# Mutations in a minibinder against a bacterial acyl dehydratase

The target is a bacterial acyl dehydratase.

Target sequence: MPGVWFDDHEVGHVFEFGHATMTKEEIIEFAQKYDPQPFHVDEEAAASGMYGGIIASGWHTVSVCMRMIVENMMGAESGSLGSPGLSEVSWPKPVRPDDTLRIRAEILEKIPSKSKPDRGFWRVRFAAINQHDEEVAIMVPMQYFMRRPTHQG

Starting binder sequence: PFEDLDPDEAIADIRRIIARLDELDDDDPEAFRLRTRLLDMSSHFLGTGAPEVFDELASYYRRKGIESQALREALAARALN

Modelled complex:
């Protein structure tokens, strides 16, 4: 999917894209730096705890999703202007070593800017989906987009 | 917290939020938070048969040119009933 602009799609439009593998080595490496809770970094502690093994930090999962979203929606030929925040970040199911993830994105709202008519916000529900078709992360940002520039041809 | 909110309290909250939103620039961070709250209330009340709450949200969205899948689906459901 090439990069998107504010008017490219209607509310209710669904995108599916991306592929990422969450290896155990990457899970531990990320968590050692950013989220060193025992069930993310210590295989023995994780195995004897409530998860039964290493699981990814939720923040690692979100970061991997952001890469897929940039590659498929927000590249150099997009209208993306960033986001002031998310209304939801949640992790309905754990991400385990060797899980593969893809993104399902659904446009929930389009909010035209009254003060800046060349742009607006999409409220988008991004779900990371594993190889078993389960949602493992949900991210709902307000994503700012330019409208496509007017072309004189 | 939304499960226990009666329709009159929801309408009062919605009107208060809308009044504040009308004072804010569209890209104000407070506007983001308040629009998020309106959407959450809308999502909560979509199957409840609380048409007053729905009418307040629909009127505001129409006035501002906001397109919403949840509101569009709720309008379709009302037309069938």
């Amino acid at each position: 999917m090439p990069g998107v602009w504010f008017d490219d799609h209607e509310v209710g439009h669904v995108f599916e894209f991306g592929h990422a593998t969450m290896t155990k080595e990457e899970i531990i490496e990320f968590a050692q730096k950013y989220d060193p809770q025992p069930f993310h970094v210590d295989e023995e502690a994780a195995a004897s705890g409530m998860y039964g093994g290493i699981i990814a930090s939720g923040w690692h999962t979100v970061s991997v999703c952001m890469r897929m979203i940039v590659e498929n929606m927000m590249g150099a030929e997009s209208g993306s202007l960033g986001s002031p925040g998310l209304s939801e970040v949640s992790w309905p199911k754990p991400v385990r070593p060797d899980d593969t993830l893809r993104i399902r994105a659904e446009i929930l709202e389009k909010i035209p800017s009254k003060s800046k008519p060349d742009r607006g916000f999409w409220r988008v529900r991004f779900a990371a989906i594993n190889q078993h078709d389960e949602e493992v992360a949900i991210m709902v940002p307000m994503q700012y987009f330019m409208r496509r520039p007017t072309h004189q041809g | 917290p939304f499960e226990d909110l009666d329709p009159d309290e929801a309408i009062a909250d919605i009107r208060r939020i809308i009044a504040r939103l009308d004072e804010l620039d569209d890209d104000d961070p407070e506007a983001f938070r308040l629009r998020t709250r309106l959407l959450d209330m809308s999502s909560h009340f979509l199957g409840t048969g609380a048409p007053e709450v729905f009418d307040e949200l629909a009127s505001y969205y129409r006035r501002k040119g906001i397109e919403s899948q949840a509101l569009r689906e709720a309008l379709a459901a009302r037309a069938l009933n």

All structures and binding effects described here are computed predictions, not measurements.

## Round 1: S68G/Q69T

S68G/Q69T ranks lower than the starting design, which remains the baseline. In that design, binder Ser68 rests against target Glu109, while binder Gln69 contacts target Gly12 and Leu108 and forms a backbone-to-backbone hydrogen bond with the latter. The variant cannot be placed reliably. Glycine may loosen the loop leading into helix 4, but neither mutation is isolated.

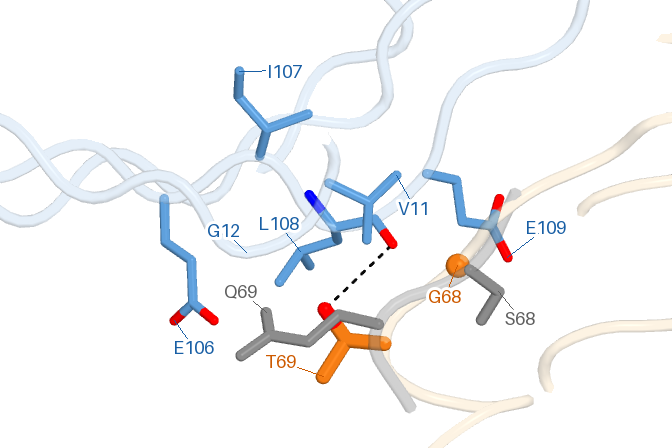
S68G/Q69T near target Val11, Gly12, Leu108 and Glu109, with old side chains gray, new ones orange and target residues blue. In every panel, a dashed line is a polar contact in that particular model; the text counts only contacts that most of the models share.

## Round 2: G65S

G65S is predicted to be neutral and is not retained. Binder Gly65, in a loop, only grazes target Lys110, Pro112 and Lys114. Serine stays similarly peripheral, brushing Lys110 and Pro112, so its hydroxyl apparently finds no useful partner.

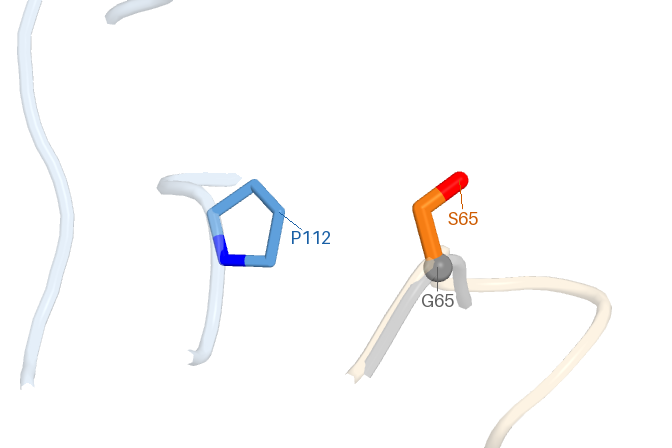
G65S beside target Pro112.

## Round 3: D27R/E67S

The D27R/E67S pair is predicted to be deleterious and is dropped. In the baseline, binder Asp27 forms a salt bridge with target Lys116, and binder Glu67 lies against target Val11 and Lys110, hydrogen-bonding backbone to backbone with the lysine. The variant's binding mode is uncertain. Removing acidic groups near these lysines is a plausible cause.

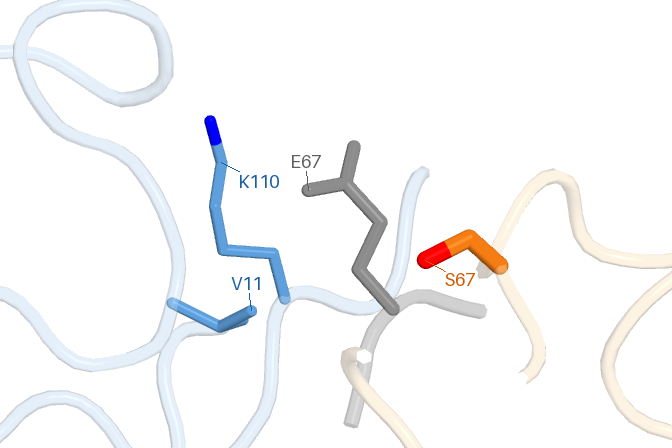
E67S, overlaid on the earlier design's pose, with target Val11 and Lys110.

## Round 4: I66Y

With I66Y, the design ranks lower, and the baseline stands. Binder Ile66 makes a hydrophobic contact from its loop to target Ile111. The tyrosine variant yields no dependable complex, perhaps because the ring is too bulky for this site.

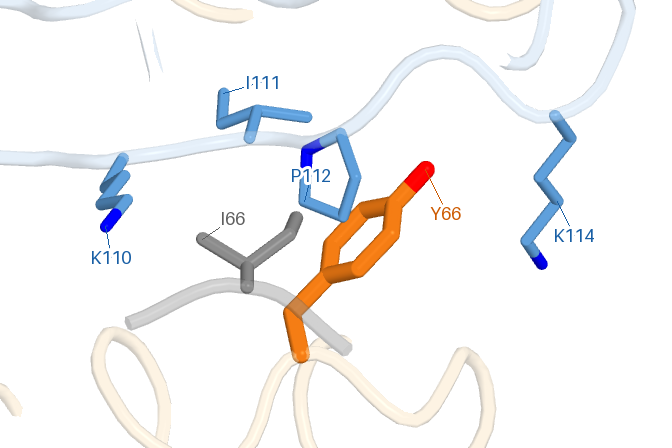
I66Y among target Lys110, Ile111, Pro112 and Lys114.

## Round 5: L21Y

L21Y is predicted to be beneficial and becomes the baseline. Binder Leu21, in helix 1, has no consistent target contact, whereas Tyr21 makes a backbone-mediated hydrogen bond with target Lys114. Binder Leu24 gains a similar bond to Lys114, and binder Asp26 now meets target Phe121. Better seating against the Lys114 loop appears to outweigh the salt bridges lost from binder Asp27 to target Lys116 and from binder Asp40 to target Arg123.

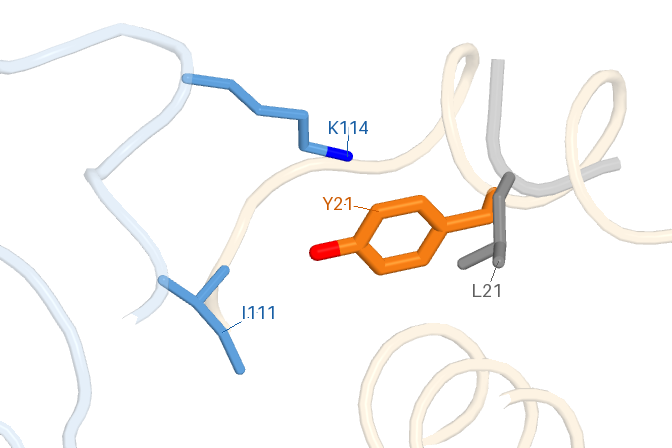
L21Y with target Ile111 and Lys114.

## Round 6: I66V/E67L

I66V/E67L ranks far lower and is discarded. The mutations alter adjacent binder loop residues that hold target Ile111, Val11 and Lys110, and no trustworthy pose emerges. Valine shortens the hydrophobic side chain, while leucine removes a negative charge near Lys110. Their contributions cannot be separated.

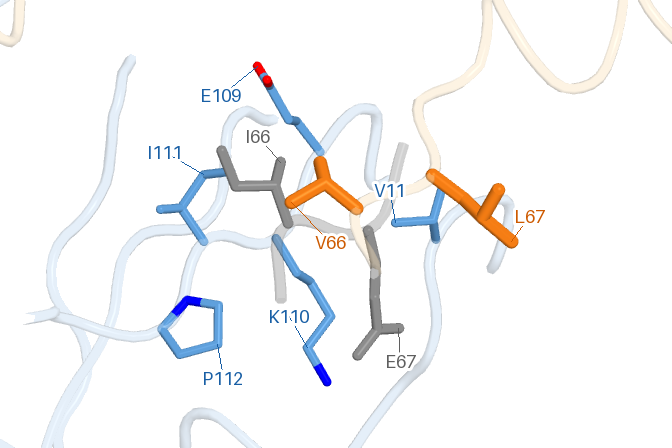
I66V/E67L beside target Val11, Lys110 and Ile111.

## Round 7: L39A/I66A

The predicted effect of L39A/I66A is neutral, leaving the baseline unchanged. Binder Ala39, in helix 2, still contacts target Arg123, and binder Ala66 still reaches target Ile111. Binder Tyr61 also settles against target Glu109. Small side chains therefore seem sufficient at both positions in this background.

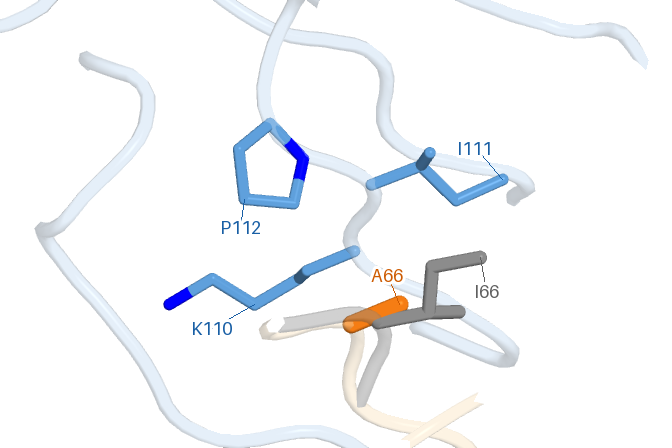
I66A with target Lys110, Ile111 and Pro112.

## Round 8: S68M

S68M is predicted to be deleterious and is not kept. Binder Ser68 sits lightly against target Val11, Leu108 and Glu109. Methionine presses more closely on Glu109, and the hydrogen bond from binder Tyr61 to that glutamate disappears. A long nonpolar side chain may crowd a carboxylate better served by polar partners.

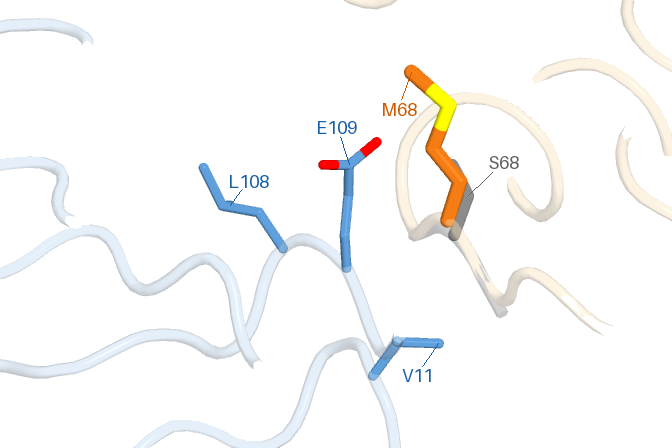
S68M facing target Val11, Leu108 and Glu109.

## Round 9: L24R/I66A

Combining L24R with I66A ranks far lower, so the baseline holds. Binder Leu24 has a backbone hydrogen bond with target Lys114, and binder Ile66 contacts target Ile111, but the variant's placement is unresolved. Because I66A is tolerated alongside L39A, suspicion falls on the arginine, which adds positive charge near Lys114. L24R is not tested alone, however.

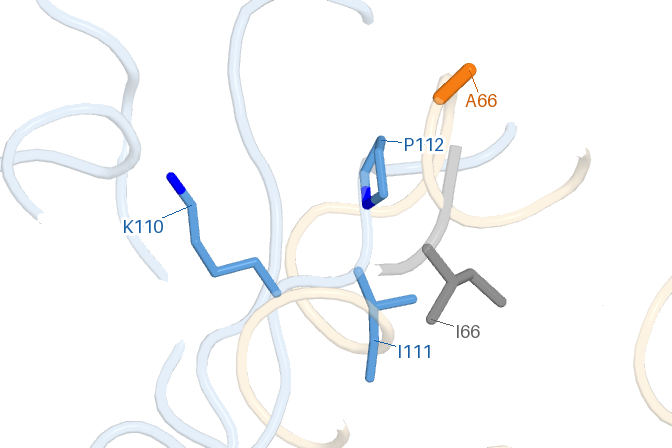
I66A, superimposed on the earlier design's pose, near target Lys110, Ile111 and Pro112.

## Round 10: K64R/Q69T

K64R/Q69T ranks higher and is carried forward. In helix 3, binder Lys64 only skims target Pro112. Arginine hydrogen-bonds to that residue's backbone and lies along target Lys114, despite their like charges. Binder Thr69 gives up the glutamine's contacts with target Gly12 but retains those with Val11 and Leu108, including the backbone bond.

The salt bridge from binder Asp27 to target Lys116 returns, while binder Thr36 leaves target Ser87. The arginine's new bond may explain the gain, although it is not isolated. Threonine's acceptability here also points toward S68G as the problem in round 1.

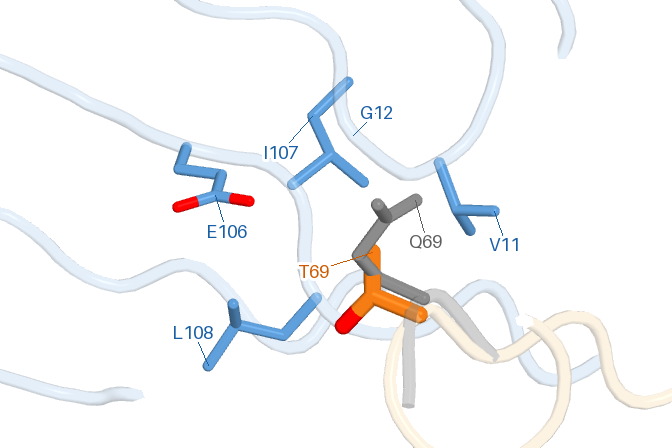
Q69T with target Val11, Gly12 and Leu108.

## Round 11: F32Y/R64Q

F32Y/R64Q is predicted to be deleterious and is set aside. Binder Phe32, in helix 2, covers target Pro84, Gly85, Leu86 and Met142. Tyrosine keeps most of this coverage, exchanging the Leu86 contact for a hydrogen bond to its backbone. Binder Gln64 loses the bond to target Pro112 and largely withdraws from Lys114, which may be the costlier change.

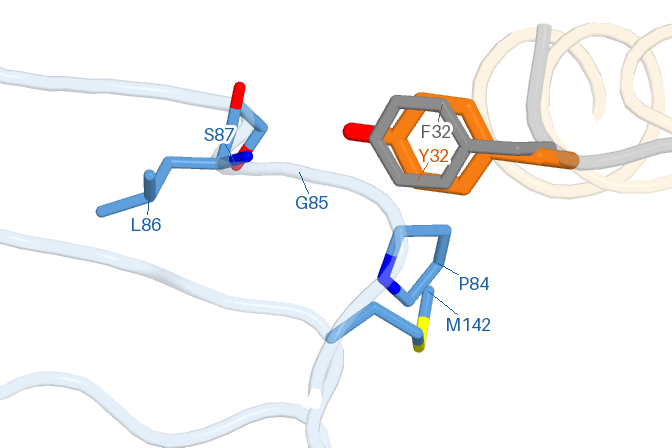
F32Y over target Pro84, Gly85, Leu86 and Met142.

## Round 12: S68M

On the current baseline, S68M ranks far lower and is rejected. Binder Met68 again leans on target Glu109 where serine makes only light contact, and binder Tyr61 again loses its hydrogen bond to Glu109. The repetition supports the idea of crowding.

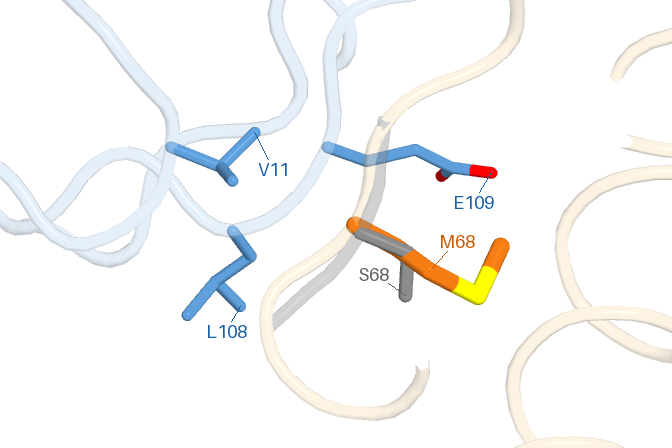
S68M near target Val11, Leu108 and Glu109.

## Round 13: L39D/R64H

A deleterious effect is predicted for L39D/R64H, which is not adopted. Binder Asp39 adds a salt bridge to the leucine's contact with target Arg123, but brings negative charge close to target Glu109. Binder His64 loses the hydrogen bond to target Pro112 and the contact with Lys114. The bridge from binder Asp27 to target Lys116 also breaks. Either mutation could be responsible.

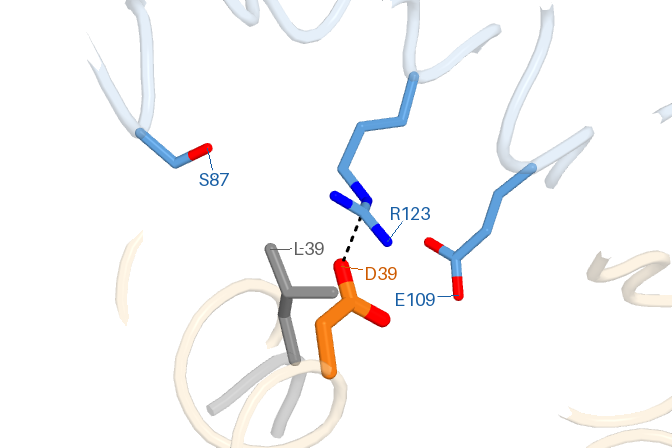
L39D with target Ser87, Glu109 and Arg123.

## Round 14: S43R/R72Q

S43R/R72Q is predicted to be beneficial and forms the new baseline. Binder Ser43, in helix 2, has no lasting target contact, whereas arginine reaches target Glu109 to form a salt bridge, albeit near the like-charged Arg123. Binder Gln72 trades the old arginine's hydrogen bond to the backbone of target Val11 for close contact with that residue.

Binder Leu39 extends its contacts to target Glu109, Ile111 and Met142. Meanwhile, binder Arg35 leaves Ile111, and binder Tyr61 loses its bond to Glu109. The new salt bridge and closer fit of helix 2 plausibly account for the gain, which belongs to the pair.

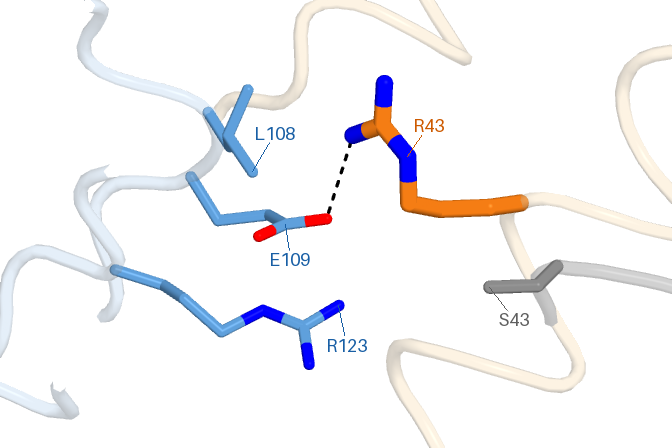
S43R with target Leu108, Glu109 and Arg123.

## Round 15: S68M

Introduced into this background, S68M ranks far lower and is discarded. Methionine once more bears on target Glu109. Binder Asp27, Phe32 and Leu39 lose contacts with target Lys116, Met142 and Ile111, respectively, and binder Arg64 approaches the like-charged target Lys114. The Tyr61 bond is already absent from this binder, so poor accommodation of methionine better explains the recurring penalty.

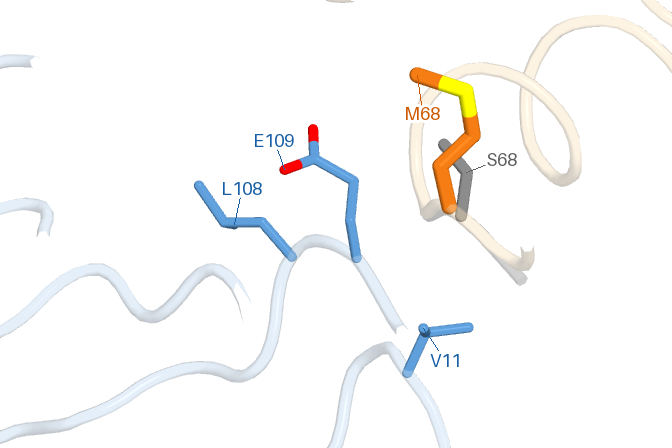
S68M alongside target Val11, Leu108 and Glu109.

## Round 16: F32I/E73A

F32I/E73A is predicted to be strongly deleterious, and the baseline is kept. Binder Ile32 retains only target Pro84 from the phenylalanine's patch, while binder position 73 has no stable target contact before or after. Binder Arg35 shifts from target Phe121 and Met142 to Ile111 and a salt bridge with Glu109. Binder Thr36 gains a hydrogen bond to target Arg123, and binder Asp27 loses its bridge to target Lys116. Helix 2 may sit differently, but neither mutation is isolated.

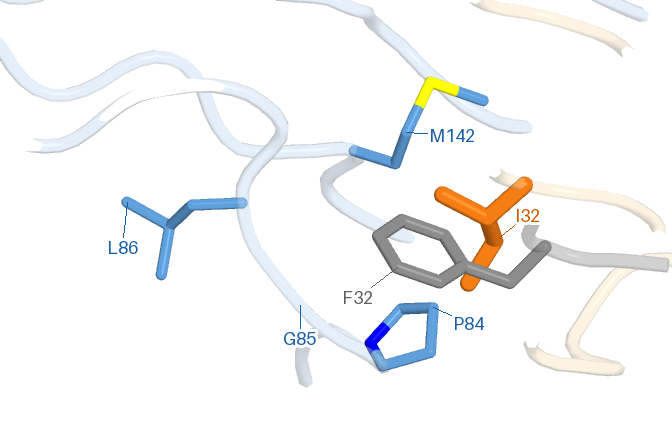
F32I by target Pro84, Gly85, Leu86 and Met142.

## Round 17: F32N

F32N ranks level with the baseline and is not retained. Like isoleucine, binder Asn32 contacts only target Pro84, giving up Gly85, Leu86 and Met142. Loss of aromatic coverage alone therefore does not explain round 16, where isoleucine's branched shape or E73A may matter instead.

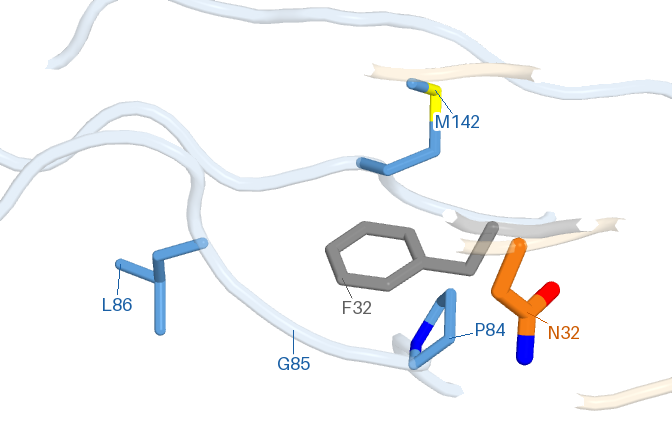
F32N by target Pro84, Gly85, Leu86 and Met142.

## Round 18: D26E/R35A

D26E/R35A is predicted to be neutral, and the baseline is unchanged. Binder Glu26 preserves the aspartate's hydrogen bonds to target Ser113 and the Lys114 backbone, but loses the Lys114 salt bridge and the Phe121 contact. Binder Ala35 leaves target Phe121 and scarcely reaches Met142. Binder Asp27 also loses its bridge to target Lys116, and binder Thr69 fits less closely against target Leu108. The retained hydrogen bonds may help explain the tolerance.

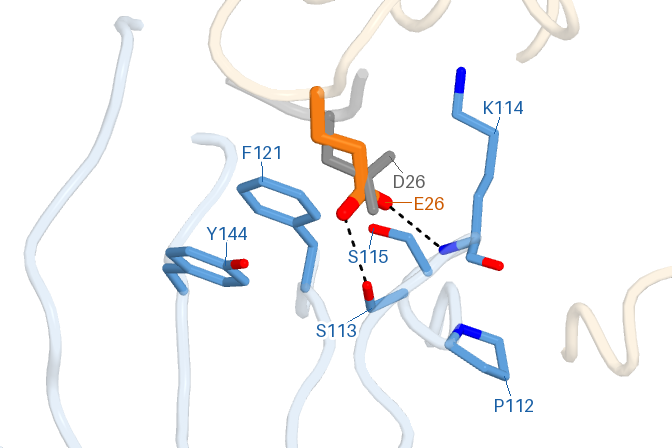
D26E near target Ser113, Lys114 and Phe121.

## Final design

The best design, from round 14, carries L21Y/S43R/K64R/Q69T/R72Q. It ranks far higher than the start, and its interface is predicted with confidence.

Final binder sequence: PFEDLDPDEAIADIRRIIARYDELDDDDPEAFRLRTRLLDMSRHFLGTGAPEVFDELASYYRRRGIESTALQEALAARALN

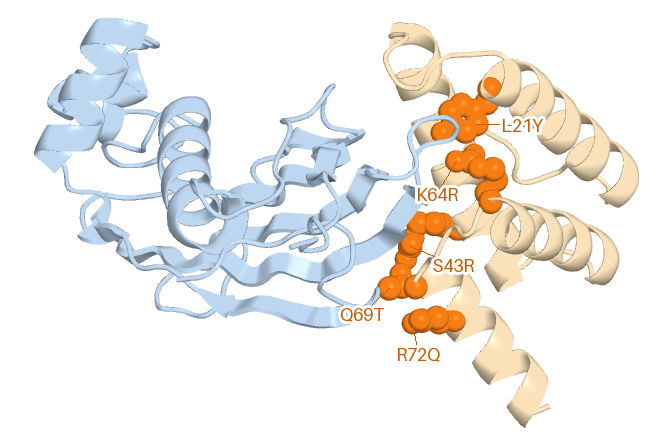
The final complex, with the target pale blue, the binder pale orange and side chains that differ from the start as orange spheres.

## What the predictions favor

At the target's Pro112–Lys116 segment, the predictions favor binder Tyr21 against Lys114, a backbone hydrogen bond from Leu24, acidic residues at 26 and 27, and Arg64 bonding to the Pro112 backbone. Variants with arginine at binder position 24 or 27, or glutamine or histidine at 64, rank lower, although each includes another mutation.

Along the target's Leu108–Ile111 strand, the favored binder has a compact nonpolar residue at 66, Glu67 and Thr69 making backbone hydrogen bonds, and a small serine at 68. Binder Gln72 rests on nearby target Val11. The clearest substitutions to avoid are methionine at 68 and tyrosine at 66.

On binder helix 2, the favored arrangement pairs Arg43 with target Glu109 and Asp40 with target Arg123, with nonpolar Leu39 contacting both target residues. Binder Phe32 and Arg35 cover the patch around target Met142 but appear replaceable by asparagine and alanine, respectively. An added salt bridge or hydrogen bond does not by itself ensure better predicted binding.